# Mutating a minibinder against an archaeal CRM domain

The target is a CRM domain-containing protein from Archaea, and the sequence used here may be just one domain of it.

Target sequence: MSHQNEFKKVLLSSPHATLGKKGITEEFILHVQHLLKKYKIIKIKMLKSIATKTNIRSIAEQITNSTNSILLDVRGKTIIISKKKINKGN

The site combines a helical face (E27, F28, L30, H31, H34 and K38), strand residues (A17, T18 and K45) and loop residues (H16, G20, K21, K22 and L47). The binder is a 90-residue miniprotein that meets it mainly through its strands.

Starting binder: EEEGEEEEEIFGVKLNAYAAKDKILFFGQNEEGSVYASIDKNASEEEIYEFAERVTKRIAEENNMKLSKKEKRRLIRVIFRMLMKIVESQ

Computed backbone of the complex, before any changes:
Amino acid sequence: MSHQNEFKKVLLSSPHATLGKKGITEEFILHVQHLLKKYKIIKIKMLKSIATKTNIRSIAEQITNSTNSILLDVRGKTIIISKKKINKGN
Amino acid sequence: EEEGEEEEEIFGVKLNAYAAKDKILFFGQNEEGSVYASIDKNASEEEIYEFAERVTKRIAEENNMKLSKKEKRRLIRVIFRMLMKIVESQ
Repeated sequence: MSHQNEFKKVLLSSPHATLGKKGITEEFILHVQHLLKKYKIIKIKMLKSIATKTNIRSIAEQITNSTNSILLDVRGKTIIISKKKINKGN
Repeated sequence: EEEGEEEEEIFGVKLNAYAAKDKILFFGQNEEGSVYASIDKNASEEEIYEFAERVTKRIAEENNMKLSKKEKRRLIRVIFRMLMKIVESQ
């Protein structure tokens, strides 16, 4: 399946994970890493109590930096991220 | 892996657990919130039961669930069984 088709599927799907009230914890990061291994592209929803319009990109950067992943999309209080490919020369 | 992953749904909360390195990762989520927690995979049966009690309390509080005493006992037992299955499969 092409990356664009998989992205469109994920864009229209329910979130794979939700960032909870405690924010970005070690357990959350481990879980996101697990999901990326399983699905390659995932959607993460953020609760209103955690994310605002002003901090959503900062939270997204913290997640992608901690999981060594790529930010593909930011819409409202959701983000779509993907795993990096090895030896791709990113 | 899929073989080491436990999934349950009860009282409208989705529960997942799996082994990750030296830990068992657990999460419970509904539309209102998500709880992520972990326990050492070498934890004793007593420690796993106490963990099930703690995460049940957190799920009720952070996911805005009003559970009866009977429902809490059931949720504790479900979580305990999920974690014991993972420990026994290691």

All structures are computed, and changes in binding are judged by a predictive model rather than by experiment. Mutations are always in the binder. Each mutant is made from the best design so far, called the template, and replaces it only by ranking higher.

## S34A

What happens when S34, on the binder's fourth strand and resting against target T18, becomes alanine?

The mutant is more likely to bind, by the model, and becomes the template. A34 keeps the contact with target T18. Removing the hydroxyl probably suits a close fit beside the threonine, where the serine made no hydrogen bond to the target.

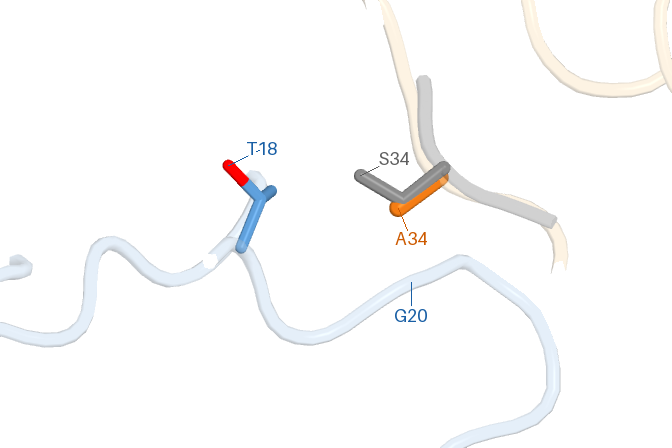
S34A beside target T18 and G20, with the old side chain gray, the new one orange and target residues blue. Dashes in these pictures mark polar contacts in a single prediction; the text follows the consensus of the predictions, so the two can differ.

## Y18Q, A37R and S38K

Binder Y18, on the second strand, hydrogen-bonds to target H31 and lies against H31 and H34. On the fourth strand, A37 grazes target E27 and S38 hydrogen-bonds to it. How do glutamine, arginine and lysine fare in their places?

The predicted loss is large. The model cannot place this binder reliably, so its contacts are unknown. Losing the ring or crowding target E27 with long side chains could each be responsible.

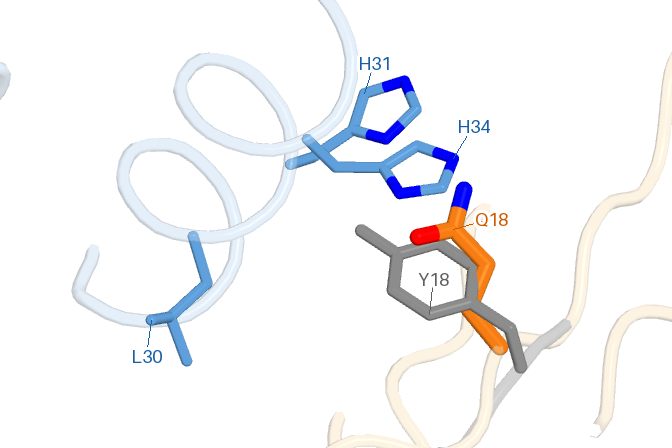
Y18Q near target L30, H31 and H34, with the mutant laid onto the template's pose.

## Y18F, F27S and E62D

What if binder Y18 loses only its hydroxyl, F27 on the third strand trades the ring touching target H31 for serine, and E62, a helix residue against target K22, shortens to aspartate?

This mutant comes out ahead in the prediction, and all three mutations join the template. F18 still covers target H31 and H34, S27 only brushes H31, and D62 forms a salt bridge with target K22. Binder E7 also pairs with target K38, and binder N16 reaches target H31. The tyrosine's hydrogen bond appears dispensable, though no single mutation can be credited.

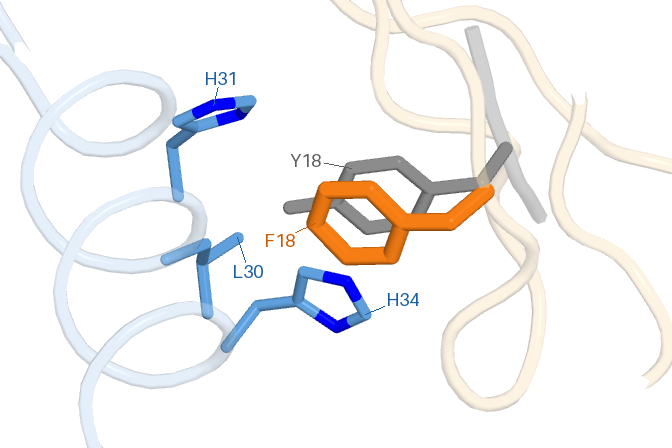
Y18F beside target L30, H31 and H34.

## A34L, S38F and N64S

Binder A34 touches target T18, S38 bonds to target E27, and loop residue N64 has no lasting contact. What do leucine, phenylalanine and serine do here?

The mutant ranks far lower, with no dependable binding position. Two small side chains on the contacting strand have become bulky, which plausibly holds the surfaces apart.

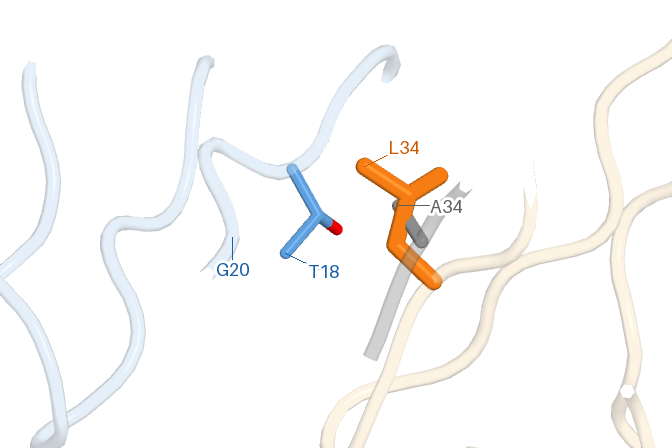
A34L beside target T18 and G20.

## E5T and F18T

On the binder's first strand, E5 hydrogen-bonds to target H34 and forms a salt bridge with target K38, while F18 spans target H31 and H34. What if both become threonine?

The predicted effect is negative. Binder T5 loses touch with the target, binder T18 reaches only target H34, and E7's salt bridge disappears. Threonine seems too short for either role, although the two effects cannot be separated.

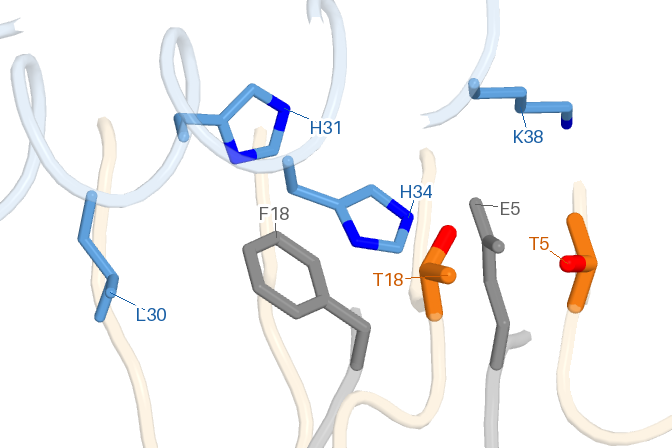
F18T and E5T near target L30, H31, H34 and K38.

## N30Y and S38E

How does the design respond when N30, a third-strand residue skimming target T18, becomes tyrosine, and S38, bonded to target E27, becomes glutamate?

It falls far behind in the prediction. Y30 finds no stable partner, and binder E38 merely grazes target L30. Binder Q29 picks up contacts with target H16, A17 and T18, but the serine's bond is gone. Repulsion between the new glutamate and target E27 may contribute.

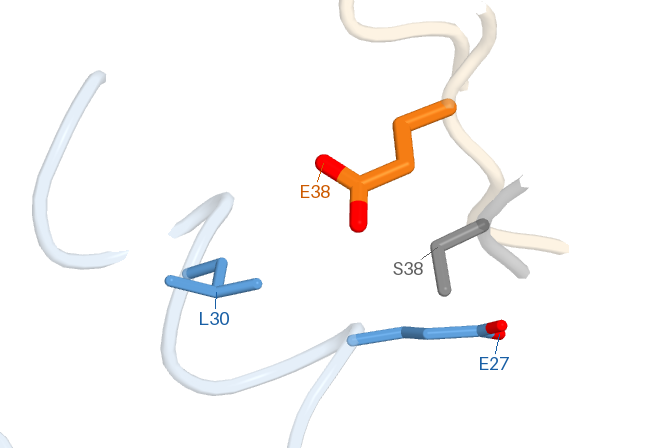
S38E near target E27 and L30.

## F18M, K23F and G33R

Binder F18 covers target H31 and H34, K23 on the third strand has no regular partner, and G33 on the fourth lightly touches target L47. What follows from methionine, phenylalanine and arginine, respectively?

By the model, the mutant is much less likely to bind. M18 leaves target H31 for H34 and L35, F23 makes no lasting contact, and R33 sits against target K21. Bringing those positive charges together probably adds to the cost of losing the ring.

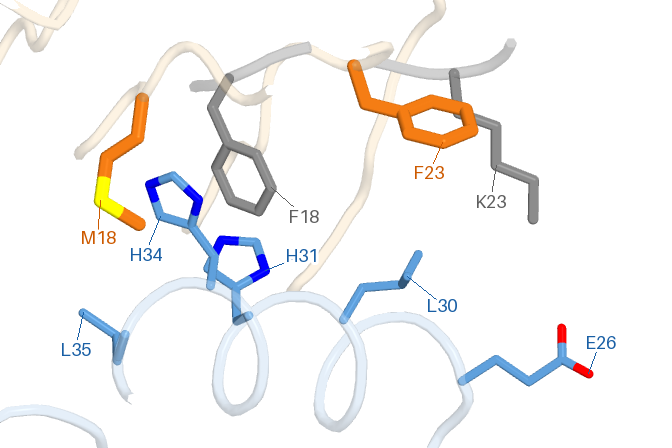
F18M and K23F with target E26, L30, H31, H34 and L35.

## E31D

Binder loop residue E31 hydrogen-bonds through its backbone to target K45. What does shortening it to aspartate do?

The ranking is essentially unchanged, so the template stays. D31 makes the same bond, as expected of a contact that does not use the side chain.

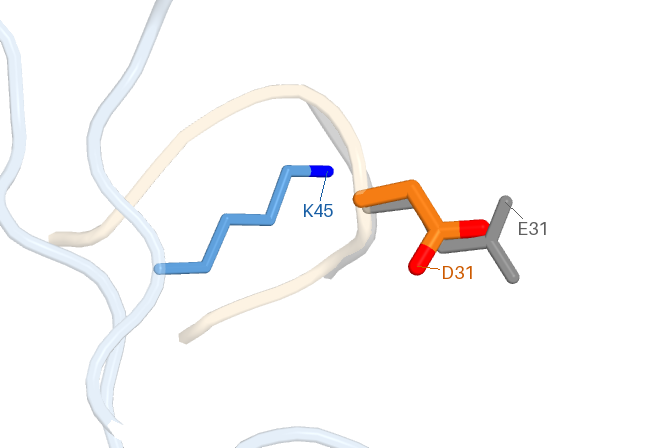
E31D beside target K45.

## K72M

What about methionine in place of K72, which sits on the binder's second helix without a consistent target contact?

The prediction shows no real gain or loss. M72 also stays clear of the target. Binder N16 loses its contact with target H31, which suggests that this contact matters little.

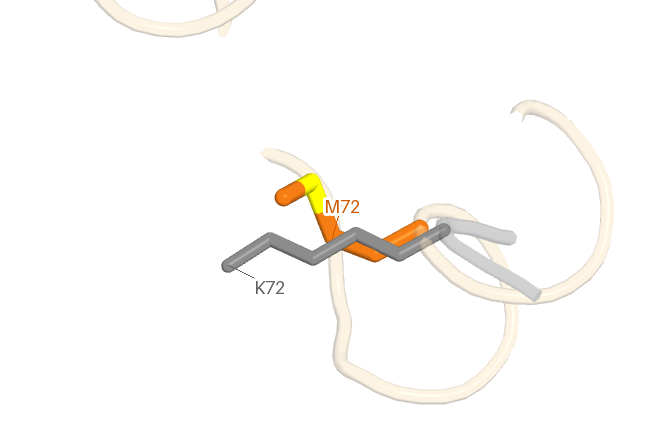
K72M, with no target residue close enough to draw.

## E2R, E31F and A34I

Binder E2, in a loop, brushes target K38, E31 bonds to target K45, and A34 rests on target T18. What comes of arginine, phenylalanine and isoleucine at these positions?

A large predicted loss follows, and the binder shifts. I34 still touches target T18, but R2 and F31 have no stable contacts, and binder E5 and E7 lose bonds to target H34 and K38, respectively. The branched isoleucine may displace the strand, though the other mutations could share the blame.

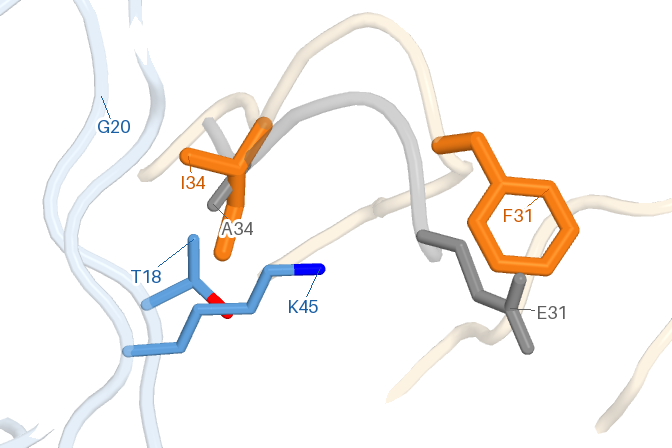
A34I and E31F near target T18, G20 and K45.

## Y36H

Y36, on the binder's fourth strand, hydrogen-bonds to the backbone of target T18 and nestles against target T18, E27, F28 and H31. What changes with histidine?

The mutant ranks lower. H36 keeps the backbone bond and adds one to target H31, but no longer packs against target T18. The smaller, more polar ring probably fills this space less well, and the extra bond does not compensate.

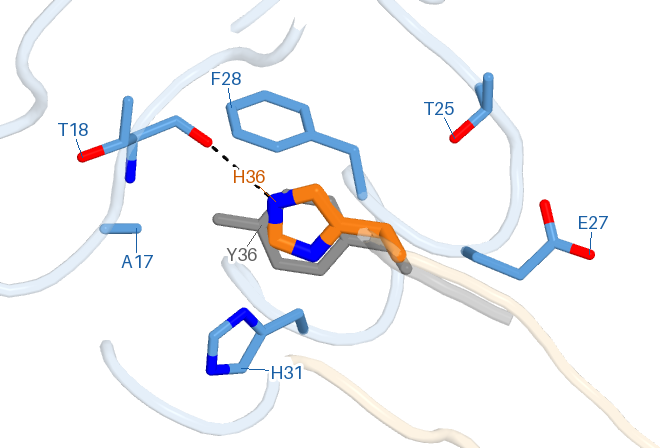
Y36H among target A17, T18, T25, E27, F28 and H31.

## E53K

Does it matter if E53, on the binder's first helix and without a steady target partner, switches charge to lysine?

The mutant comes out about level in the prediction. K53 makes no lasting contact either, and is presumably too distant for its charge to count.

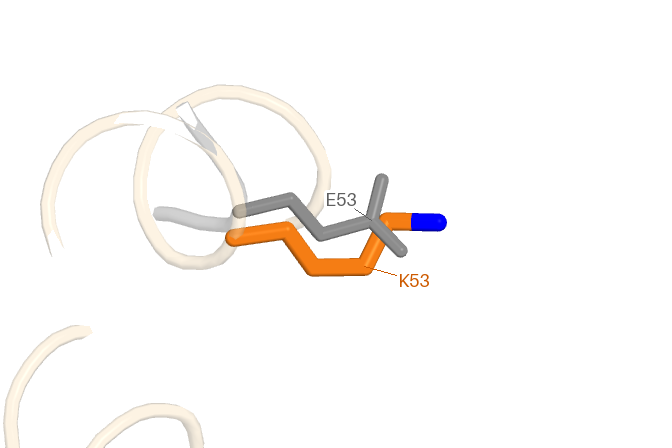
E53K, with no target residue near enough to show.

## F18M and A37S

What if binder F18, against target H31 and H34, becomes methionine while A37, just touching target E27, becomes serine?

The result is a predicted loss. M18 again settles on target H34 and L35, and S37 makes only glancing contacts. Binder L25 and F26 gain contacts with target H31, but E5 and E7 lose bonds to the same helix. A flexible hydrophobic chain seems a poor substitute for the flat ring.

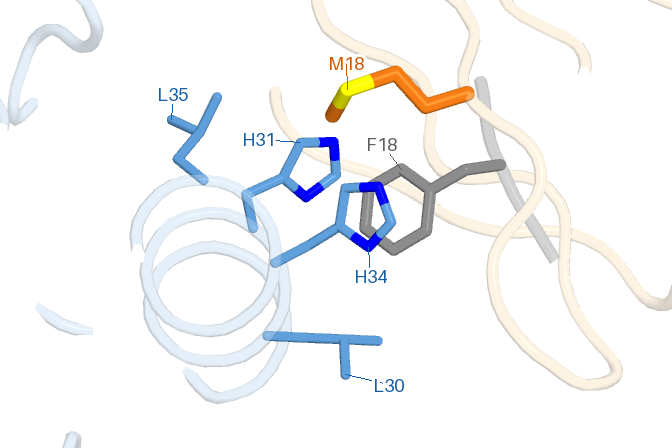
F18M beside target L30, H31, H34 and L35.

## F18H

How does histidine alone perform in place of binder F18 and its contacts with target H31 and H34?

Binding is less likely, by the model. Binder H18 touches only target H34, and binder L25 loses target E27. Aromatic character is apparently not enough, and spanning both histidines may take the larger six-membered ring.

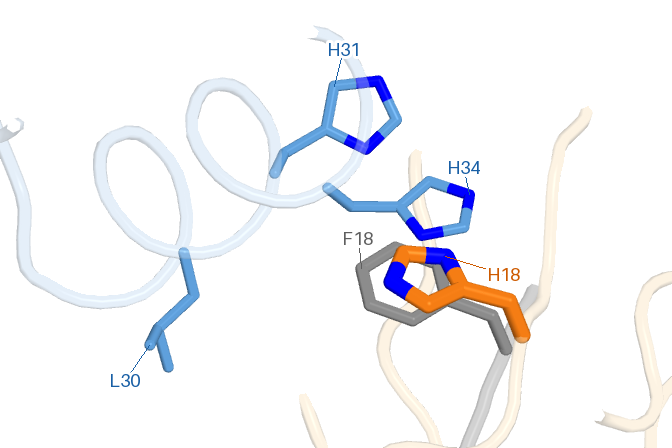
F18H beside target L30, H31 and H34.

## G33E and E61A

Binder G33 skims target L47, and E61, on the first helix, skims target K21. What happens with glutamate at 33 and alanine at 61?

The mutant comes out behind in the prediction. E33 presses against target G20, A61 loses contact, and the binder moves, breaking bonds to target H34 and K38. As with arginine earlier, there may be too little room for a long side chain at 33.

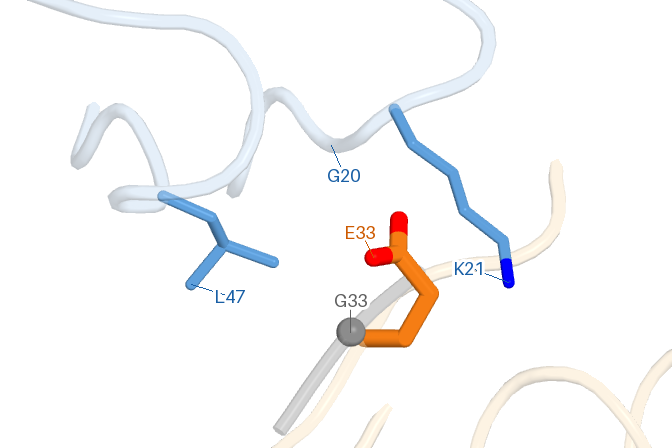
G33E near target G20, K21 and L47.

## E7D and A20S

On the binder's first strand, E7 forms a salt bridge with target K38, while A20 on the second has no regular contact. What is the effect of aspartate at 7 and serine at 20?

The predicted effect is positive, and both mutations enter the template. Yet D7 only grazes target K38, and S20 has no steady partner. The contacts do not explain this gain.

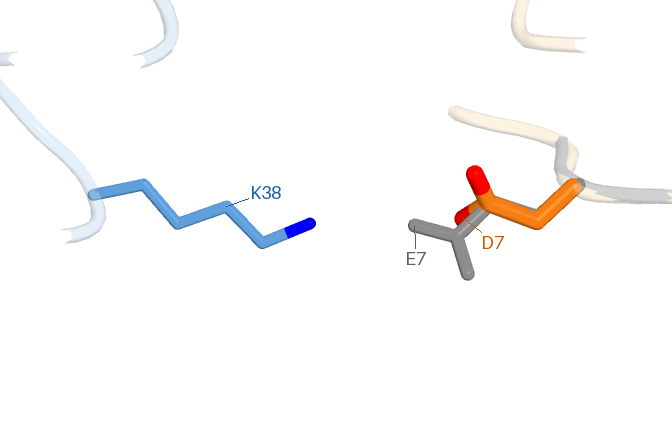
E7D near target K38.

## E31Q

What if binder E31, whose backbone bonds to target K45, gives up its charge and becomes glutamine?

The mutant ranks about the same, and the template is kept. Q31 preserves the bond, so the negative charge appears unnecessary even beside a lysine.

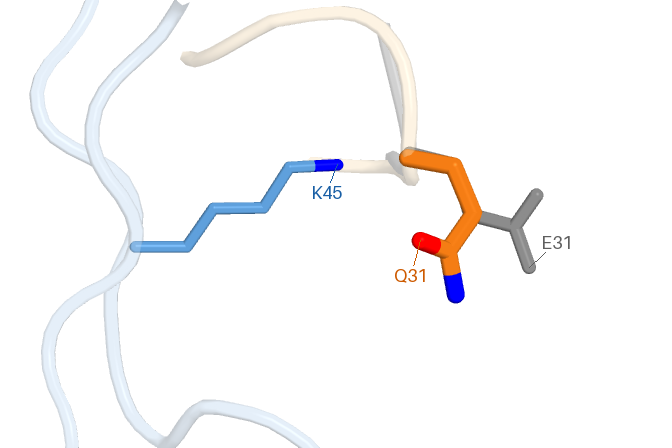
E31Q beside target K45.

## F18N

How does asparagine, a small hydrogen-bonding residue, compare with binder F18 against target H31 and H34?

It ranks lower. N18 hydrogen-bonds to target H34 but misses H31, and binder L25 and S38 no longer pack against target E27. Broad coverage of this helix seems to be worth more than an added polar bond.

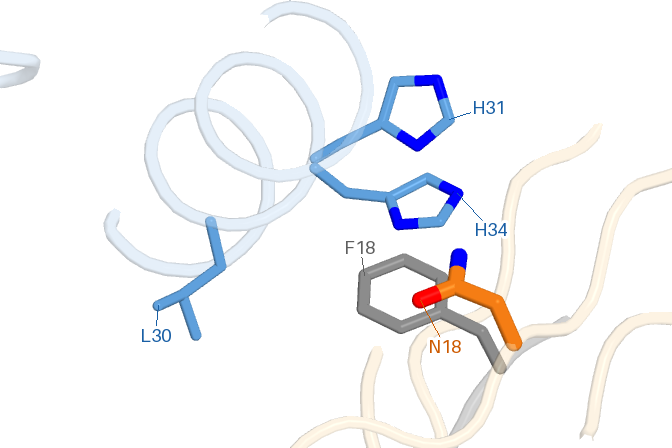
F18N beside target L30, H31 and H34.

## F18V, E32D and Y36A

Binder F18 covers target H31 and H34, loop residue E32 brushes target L47, and Y36 links target T18 to E27, F28 and H31. What do valine, aspartate and alanine make of these positions?

The predicted effect is strongly negative. V18 keeps only target H34, A36 keeps only target E27, and D32 still brushes target L47. Removing both rings probably hollows out the interface around target H31.

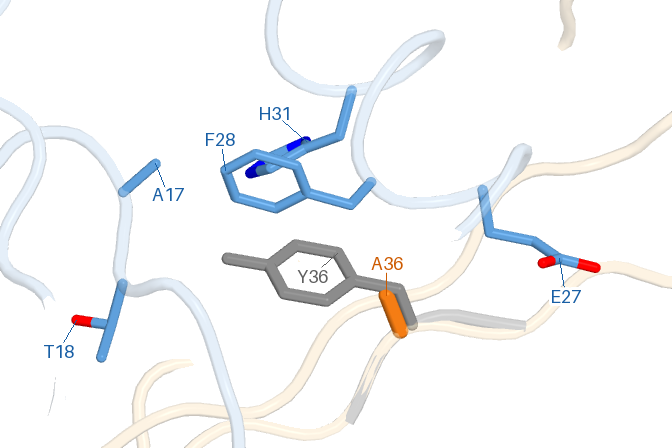
Y36A among target A17, T18, E27, F28 and H31.

## The resulting design

The best design carries E7D, Y18F, A20S, F27S, S34A and E62D. It ranks far higher than the starting binder, and the model is confident in its interface.

Final binder: EEEGEEDEEIFGVKLNAFASKDKILFSGQNEEGAVYASIDKNASEEEIYEFAERVTKRIAEDNNMKLSKKEKRRLIRVIFRMLMKIVESQ

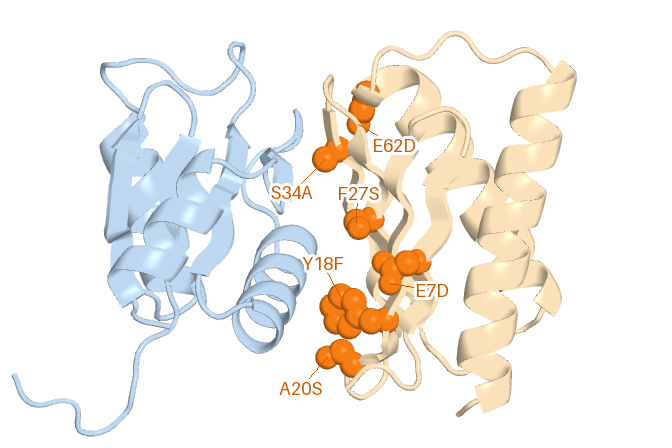
The whole final complex, with the target pale blue, the binder pale orange and side chains that differ from the start as orange spheres.

## What this target wants from a binder

The predictions favor two large rings around target H31: phenylalanine at binder position 18, reaching across to target H34, and tyrosine at 36, joining the helix to the backbone of target T18. Histidine falls short at both. Beside them, binder L25 supplies a hydrophobic contact with target E27 and L30.

Small residues are favored along the rest of the fourth strand: alanine at 34 against target T18, serine at 38 bonded to target E27, and glycine at 33. Mutants with bulky or charged residues there all rank lower, although each carries other mutations too.

Polar contacts complete the modelled interface. Binder E5 engages target H34 and K38, S27 bonds to target H31, Q29 to the backbone of target T18, and N64 to target K21. Binder position 31 reaches target K45 through its backbone and accepts glutamate, aspartate or glutamine, while the substitutions at 53 and 72 make little difference. The predictions argue most against shrinking the two rings, crowding the fourth strand, and placing like charges beside target E27 or K21.